# Reading a minibinder interface on an NTF2 family protein

A glutamate stands out on one helix of this target, a bacterial nuclear transport factor 2 (NTF2) family protein. Its negative charge shares the binding site with an aspartate, a phenylalanine and loops bearing proline and leucine.

The target sequence: MQTTRDLTAIGETVHTYFEGMHLGDTARLRQAFHPQAFLFGYFNDAFCHDSLDAWMREVESTPKPAENGEPFDMRIVATDVTGRVATVKVAALYLGLRFTDYLTLAQFGERWQIVNKAYHHD

The starting design, a 68-residue minibinder: SYAYILESPSPEEFLRRAREGARRAFARGDESGLRELLAIGRSVPDEETRRAAPAAWALGYKLARREQ

Computed backbone of the complex, before any changes:
């Protein structure tokens, strides 16, 4: 029962992340991410490393996918939970690019938040 | 002003200018420039360029952060 409850809560956090990206909604993204989260990965073969605040400024200044006619196409590929930490693999259309994300989540009380995002696009 | 981006002679030049404009505005903390760039991204009529434009903005912002 705890594992099922955890998977539901993690799924809700990741879905909030999907909505935040698709809508360009920094309030939703800040709900899904821990404030001290970091994002890093490869964007056009460049290694990138960002704080959450830096990424939020980027999102605010980027044309929003939903307003730009981009279809919503984001899904969870796999979830692995151990105690109060989890890893989630995501496949997402974002900014016209096909991303693979590896999200690390941690539990804070009843809440699961993303503490790290590692990404690569095709 | 970033209006010169809209005067690009090709989609390729548009995306290059967009990336560089985004990098510069973000590095400088130019809030009015960032708002202008967003408006430019919304106004692109060509579907192929419009689909690629957000990634150019995002790449420019990411490159600026690497330089800080």
């Amino acid at each position: 029962m705890q594992t099922t409850r955890d998977l539901t809560a993690i799924g809700e956090t990741v879905h909030t992340y999907f909505e935040g990206m698709h809508l360009g909604d920094t309030a939703r993204l800040r709900q899904a991410f821990h404030p001290q989260a970091f994002l890093f990965g490869y964007f056009n073969d460049a290694f990138c490393h960002d704080s959450l605040d830096a990424w939020m400024r980027e999102v605010e200044s980027t044309p929003k996918p939903a307003e730009n006619g981009e279809p919503f196409d984001m899904r969870i590929v796999a979830t692995d939970v151990t105690g109060r930490v989890a890893t989630v693999k995501v496949a997402a259309l974002y900014l016209g690019l096909r991303f693979t994300d590896y999200l690390t989540l941690a539990q804070f009380g009843e809440r699961w938040q993303i503490v790290n995002k590692a990404y690569h696009h095709d | 002003s970033y209006a010169y981006i809209l005067e690009s002679p090709s989609p390729e030049e548009f995306l290059r200018r967009a990336r560089e404009g985004a990098r510069r505005a973000f590095a400088r903390g130019d809030e009015s420039g960032l708002r202008e760039l967003l408006a430019i991204g919304r106004s692109v009529p060509d579907e192929e360029t419009r689909r690629a434009a957000p990634a150019a903005w995002a790449l420019g912002y990411k490159l600026a952060r690497r330089e800080q």

All structures and outcomes here are computed rather than measured, so every statement about binding is a prediction from a modelled interface.

That glutamate is target Glu58. At the start, Lys62 and Arg65 on the binder's fourth helix form salt bridges with it and with target Asp50, while binder Tyr61 lies against it. Earlier turns of the same helix meet target Phe43, Pro63, Leu95 and Leu97, and the second and third helices add flanking contacts. Each step is compared with the baseline, the best design up to that point.

## The fourth helix near target Glu58

The first step, Glu67Arg near the binder's C terminus, is predicted to strengthen binding. Neither side chain keeps a steady contact with the target. Elsewhere, binder Arg42 gains a salt bridge to target Glu67, binder Gly41 makes a backbone hydrogen bond to target Asn68, and some hydrophobic packing rearranges. The effect of reversing this charge seems to be indirect. Arg67 joins the baseline.

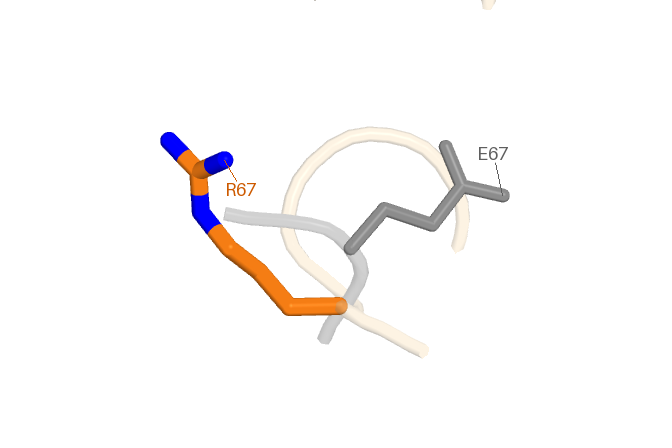
Binder Glu67Arg, with the old side chain gray and the new one orange; target residues, blue in close-ups, are too distant to appear here. Each close-up shows one of several predicted models, with close polar atoms joined by dashes; the discussion ignores those that don't recur across predictions.

Arg65Asn, on the same helix, is predicted to weaken binding sharply. The arginine pairs with target Asp50 and Glu58 and rests against target Ala54. Asparagine is shorter and neutral, so it probably cannot satisfy this acidic patch, and the variant has no reliable modelled placement. Arg65 stays.

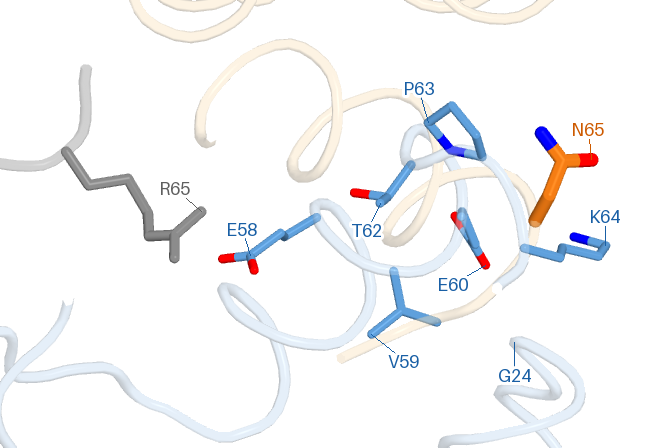
Arg65Asn overlaid on the earlier pose, with target residues including Glu58, Thr62 and Pro63.

With Tyr61Ser, binding is predicted to diminish greatly. The binder's tyrosine covers target Glu58, Ser61 and Thr62 and hydrogen bonds to the backbone of target Ser61. Serine keeps a hydroxyl but lacks the ring's surface and reach, a likely reason that no convincing complex emerges. The baseline keeps its tyrosine.

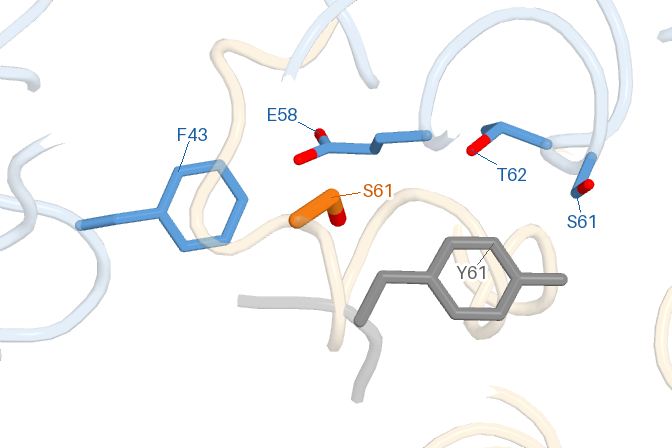
Tyr61Ser on the earlier pose, beside target Phe43, Glu58, Ser61 and Thr62.

## The patch around target Phe43 and Leu95

Leu59Ala, midway along the fourth helix, is predicted to boost binding. Leucine sits against target Phe43 and Asn44, which alanine only grazes. The binder also loses Arg42's salt bridge and Arg65's contact with target Ala54, so the contacts alone do not explain the gain. Perhaps leucine crowds this edge of the site. Ala59 is carried forward.

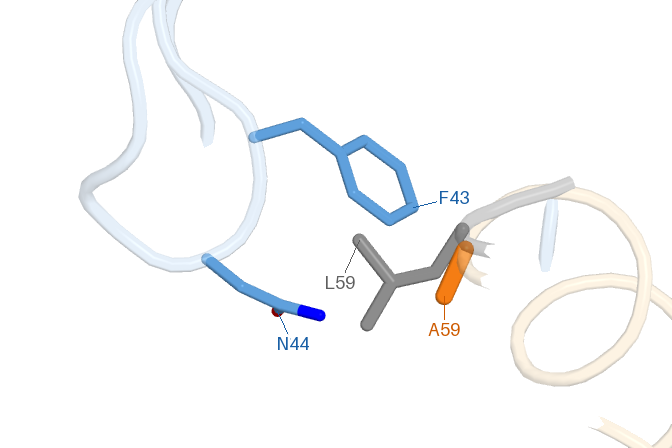
Leu59Ala next to target Phe43 and Asn44.

Next door, Ala58Leu is predicted to weaken binding. Alanine only brushes the target, whereas leucine presses against target Phe43, Glu58 and Leu95. The flanking helices change too: binder Phe26 moves from target Arg57 to Ser61, and binder Leu34 and Leu38 lose target Ser61 and Thr62, respectively. Making room for leucine in this pose may cost more than its packing returns. The substitution is set aside.

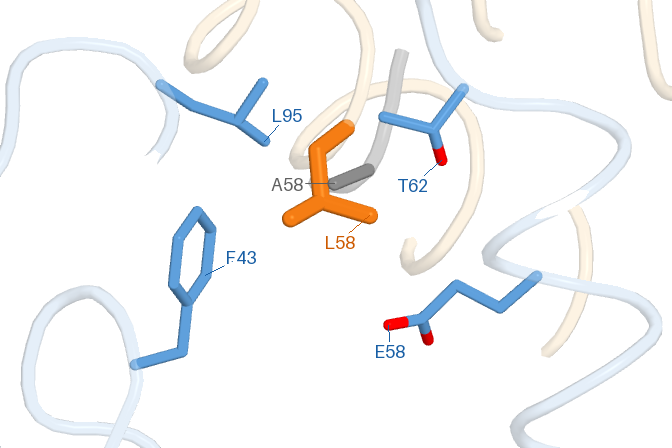
Ala58Leu among target Phe43, Glu58, Thr62 and Leu95.

Ala55Gly is predicted to be very harmful. The binder's alanine rests on target Leu95, and with glycine the binder has no dependable position on the target. Glycine removes a hydrophobic methyl group and also tends to loosen helices, and either could matter here. Ala55 remains.

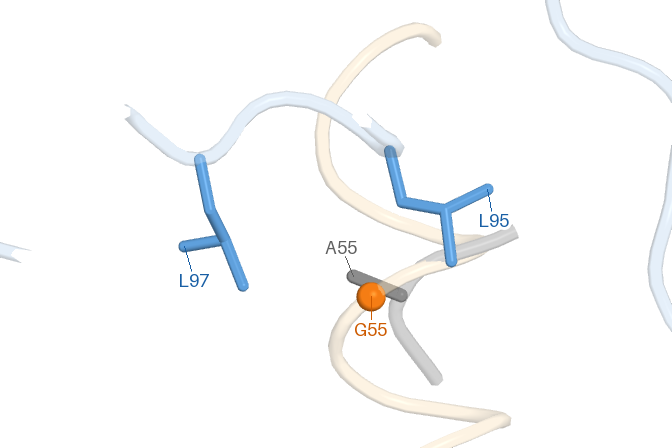
Ala55Gly facing target Leu95 and Leu97.

## Along the target's helix and the loop beyond it

Arg51Gln and Pro54Tyr, made together early in the fourth helix, are predicted to diminish binding severely. In the baseline, Arg51 hydrogen bonds to the backbone of target Gly69, and Pro54 nestles against target Pro63 and Asn68. The variant yields no trustworthy complex. Glutamine may fall short of the loop, or tyrosine may be too bulky, but their effects cannot be separated. Neither is kept.

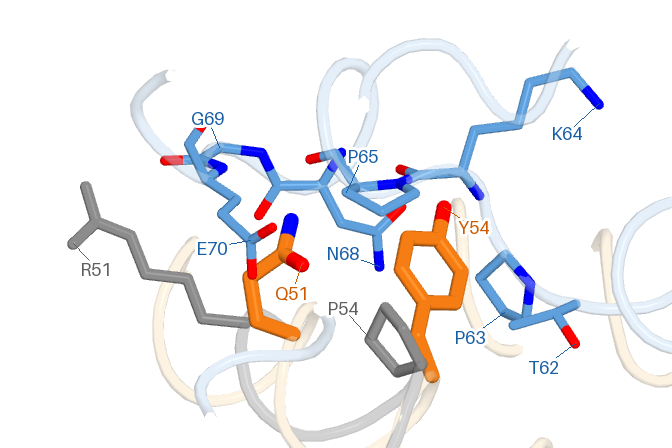
Arg51Gln and Pro54Tyr on the earlier pose, with target residues including Pro63, Asn68 and Gly69.

The next step combines Phe26Leu in the second helix with Ala64Arg in the fourth, and is predicted to weaken binding greatly. Phe26 lies against target Arg57, while Ala64 has no regular partner. Losing an aromatic face that suits arginine could hurt, as could adding a long charged side chain. With the variant's placement uncertain, the cause stays open, and both substitutions are dropped.

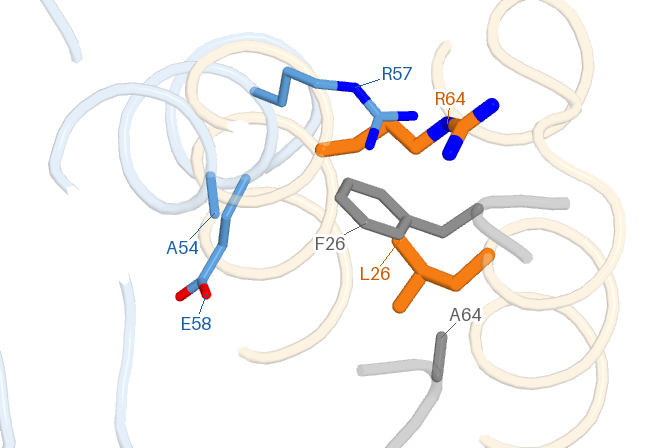
Phe26Leu and Ala64Arg on the earlier pose, near target Ala54, Arg57 and Glu58.

Arg65Tyr is predicted to be highly harmful. Arginine's salt bridges to target Asp50 and Glu58 are unavailable to tyrosine, and no clear binding mode appears. A large neutral residue fares poorly here just as a small one does, which suggests that positive charge is what counts. The baseline is unchanged.

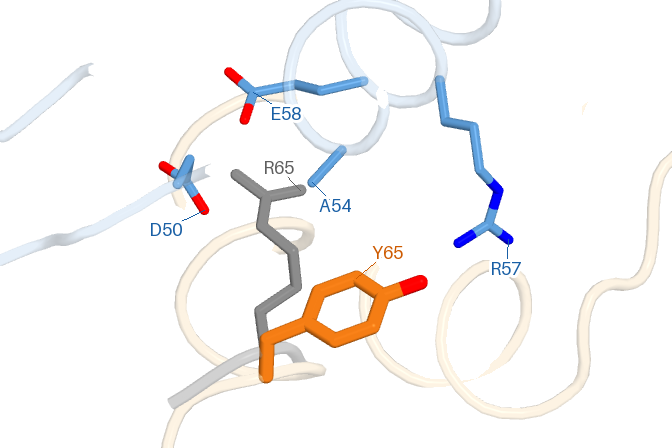
Arg65Tyr on the earlier pose, with target Asp50, Ala54, Arg57 and Glu58.

Tyr61Asn is predicted to weaken binding by a wide margin. Asparagine can form hydrogen bonds, but probably cannot span target Glu58, Ser61 and Thr62 as the ring does. Like the serine variant, it cannot be placed with confidence and is discarded.

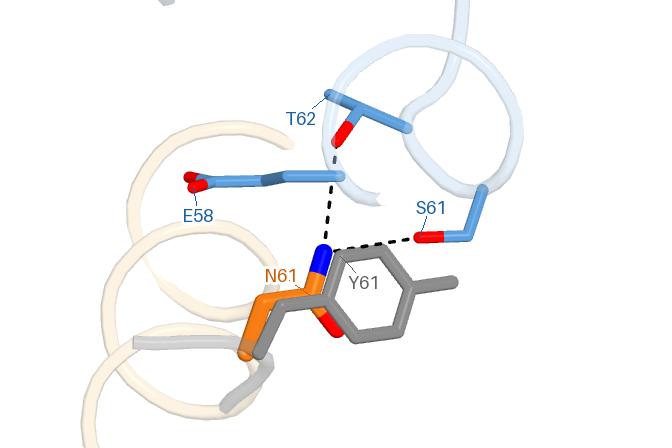
Tyr61Asn beside target Glu58, Ser61 and Thr62.

## The binder's periphery

Ala18Tyr in the second helix, together with Arg67Glu in the fourth, is predicted to strengthen binding. Neither position holds a steady target contact before or after, yet the pose shifts. Binder Arg42 regains its salt bridge with target Glu67, and binder Pro54 meets target Leu95. Binder Phe26 trades target Arg57 for Ser61, while binder Leu34 and Leu38 release target Ser61 and Thr62.

The benefit appears indirect and cannot be assigned to either substitution alone. Both enter the baseline, returning binder position 67 to its starting glutamate.

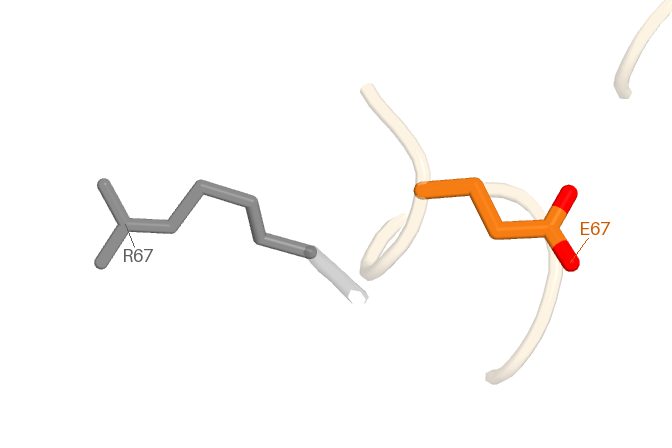
Arg67Glu, with the old binder overlaid on the new pose and no target residue near enough to draw.

## Between target Glu58 and Phe43

Tyr61Phe is predicted to diminish binding sharply. The ring still contacts target Glu58 and Ser61 and adds Arg57, although binder Arg42 loses its salt bridge. Only a hydroxyl is removed, so that group seems important. However, Tyr61 shows no steady hydrogen bond to the target in this baseline, and the contacts do not fully explain so large a penalty. Tyrosine stays.

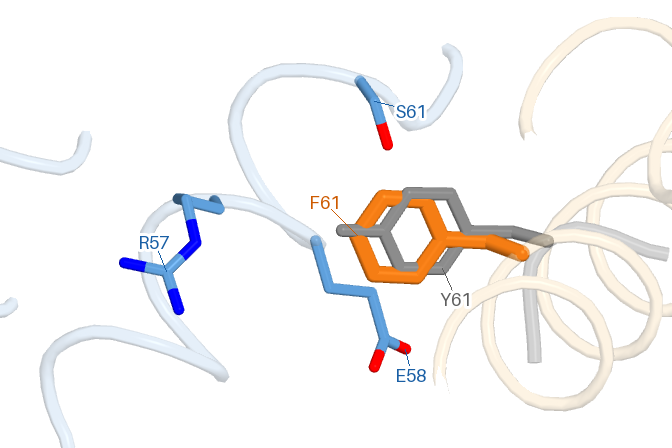
Tyr61Phe against target Arg57, Glu58 and Ser61.

One position along, Lys62Arg is predicted to be very harmful. Lysine lies along target Phe43 and Cys48 and forms a salt bridge with Glu58. Arginine keeps that bridge and the Phe43 contact, leaves Cys48 and hydrogen bonds to target Tyr119, and the pose shifts. Its broad, flat tip may fit only by displacing the binder, despite carrying the same charge. Lys62 is retained.

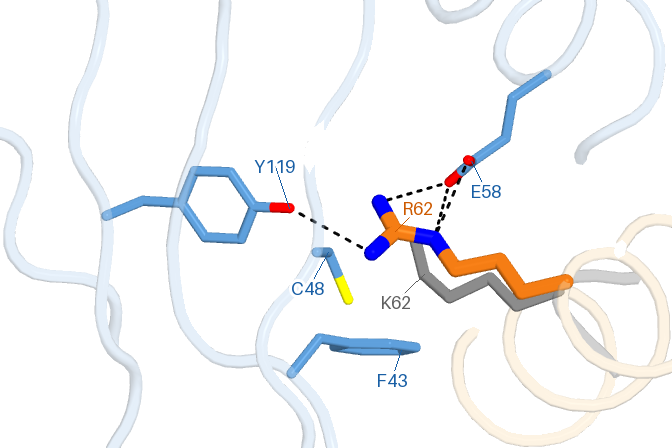
Lys62Arg with target Phe43, Cys48, Glu58 and Tyr119.

Ala58Leu, made on the current baseline, is predicted to boost binding. Leucine again turns alanine's glancing contacts into firm packing against target Phe43, Glu58 and Leu95. Binder Arg51 also gains a hydrogen bond to the backbone of target Gly69, and binder Pro54 settles on target Pro63.

The flanking contacts that this substitution cost earlier are already absent from this baseline. A plausible reading is that the shifted binder can now accept leucine without further disruption. Leu58 is carried forward.

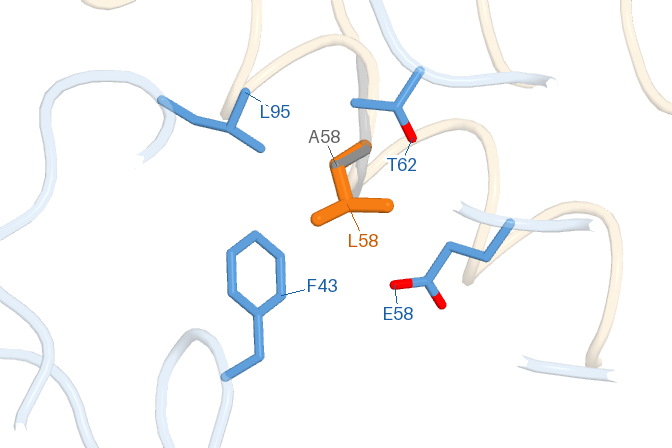
Ala58Leu with target Phe43, Glu58, Thr62 and Leu95.

## From target Ser61 to Glu67

Pairing Arg42Tyr in the third helix with Arg66Ile in the fourth is predicted to weaken binding greatly. Tyr42 gives up the salt bridge to target Glu67 and finds no replacement, while position 66 only skims target Ala46, Phe47 and Cys48 with either side chain. Binder Arg51 also loses its hydrogen bond. The broken bridge is a reasonable suspect, but both substitutions remove positive charge near an acidic site, and neither is tested alone. The pair is rejected.

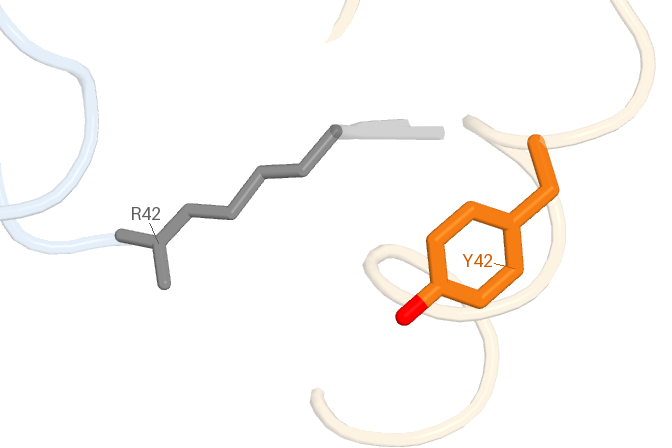
Arg42Tyr, with the old binder overlaid on the new pose and no target residue within drawing range.

Tyr61Leu is predicted to be strongly harmful. Leucine still touches target Glu58 and Ser61, but the binder's Arg42 exchanges its salt bridge for a hydrogen bond to target Asn68, and its Arg51 and Pro54 lose target Gly69 and Pro63. A branched side chain may seat the helix differently from a flat ring. Tyr61 remains.

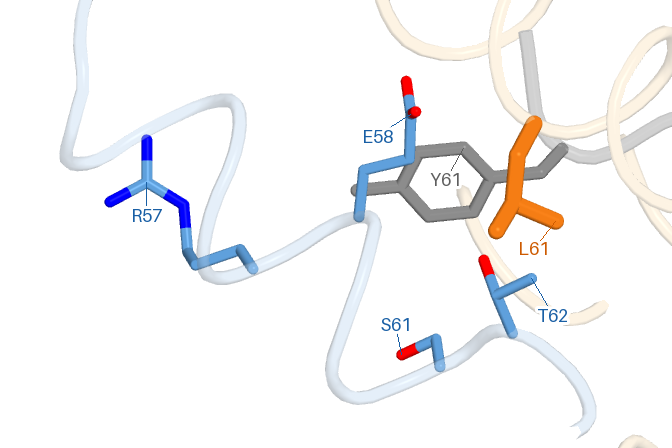
Tyr61Leu beside target Arg57, Glu58, Ser61 and Thr62.

Trp57Thr, in the fourth helix, is predicted to diminish binding. Tryptophan leans on target Pro63 and hydrogen bonds to the backbone of target Ser61. Threonine keeps the proline contact but loses the bond, probably for lack of reach. Binder Leu38, Arg42 and Arg51 also lose contacts, which new packing on target Thr62 apparently does not offset. The baseline keeps Trp57.

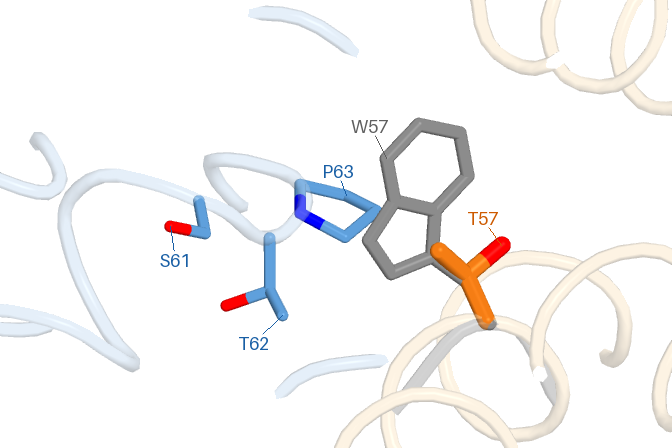
Trp57Thr near target Ser61, Thr62 and Pro63.

## What this target wants from a binder

The best design of the series: SYAYILESPSPEEFLRRYREGARRAFARGDESGLRELLAIGRSVPDEETRRAAPAAWLAGYKLARREQ

It differs from the start by Ala18Tyr, Ala58Leu and Leu59Ala, and is predicted to bind far more strongly, with a confidently modelled interface.

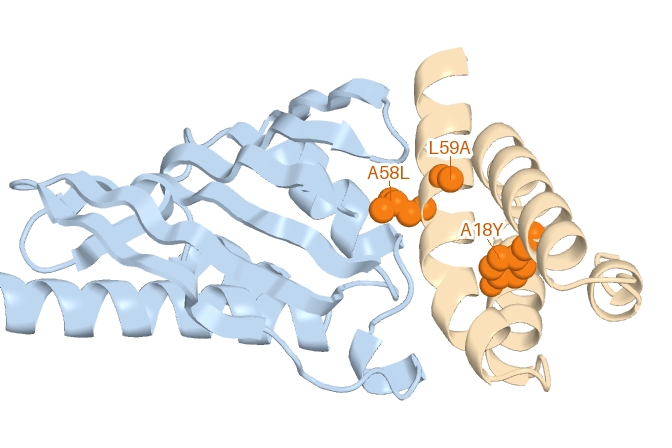
The whole complex, with the target pale blue, the binder pale orange, and binder Tyr18, Leu58 and Ala59 as orange spheres.

The predictions favor a helix that brings positive charge to the target's acids: binder Lys62 for target Glu58 and binder Arg65 for target Asp50, with likely support from binder Arg42 at target Glu67. They favor tyrosine at binder position 61 over every alternative tried, and tryptophan at 57 to reach both target Pro63 and the Ser61 backbone.

Against the target's hydrophobic patch, the preferred binder pattern is alanine at 55 and 59 with leucine at 58, although leucine helps only in the background carrying Tyr18 and Glu67. Binder Phe26, Arg51 and Pro54 supply the edges, but are tested only in paired substitutions.

The predictions disfavor neutral residues at binder position 65, glycine at 55, and even the conservative changes Tyr61Phe and Lys62Arg. At this site, keeping a ring or a charge is not enough to preserve predicted binding.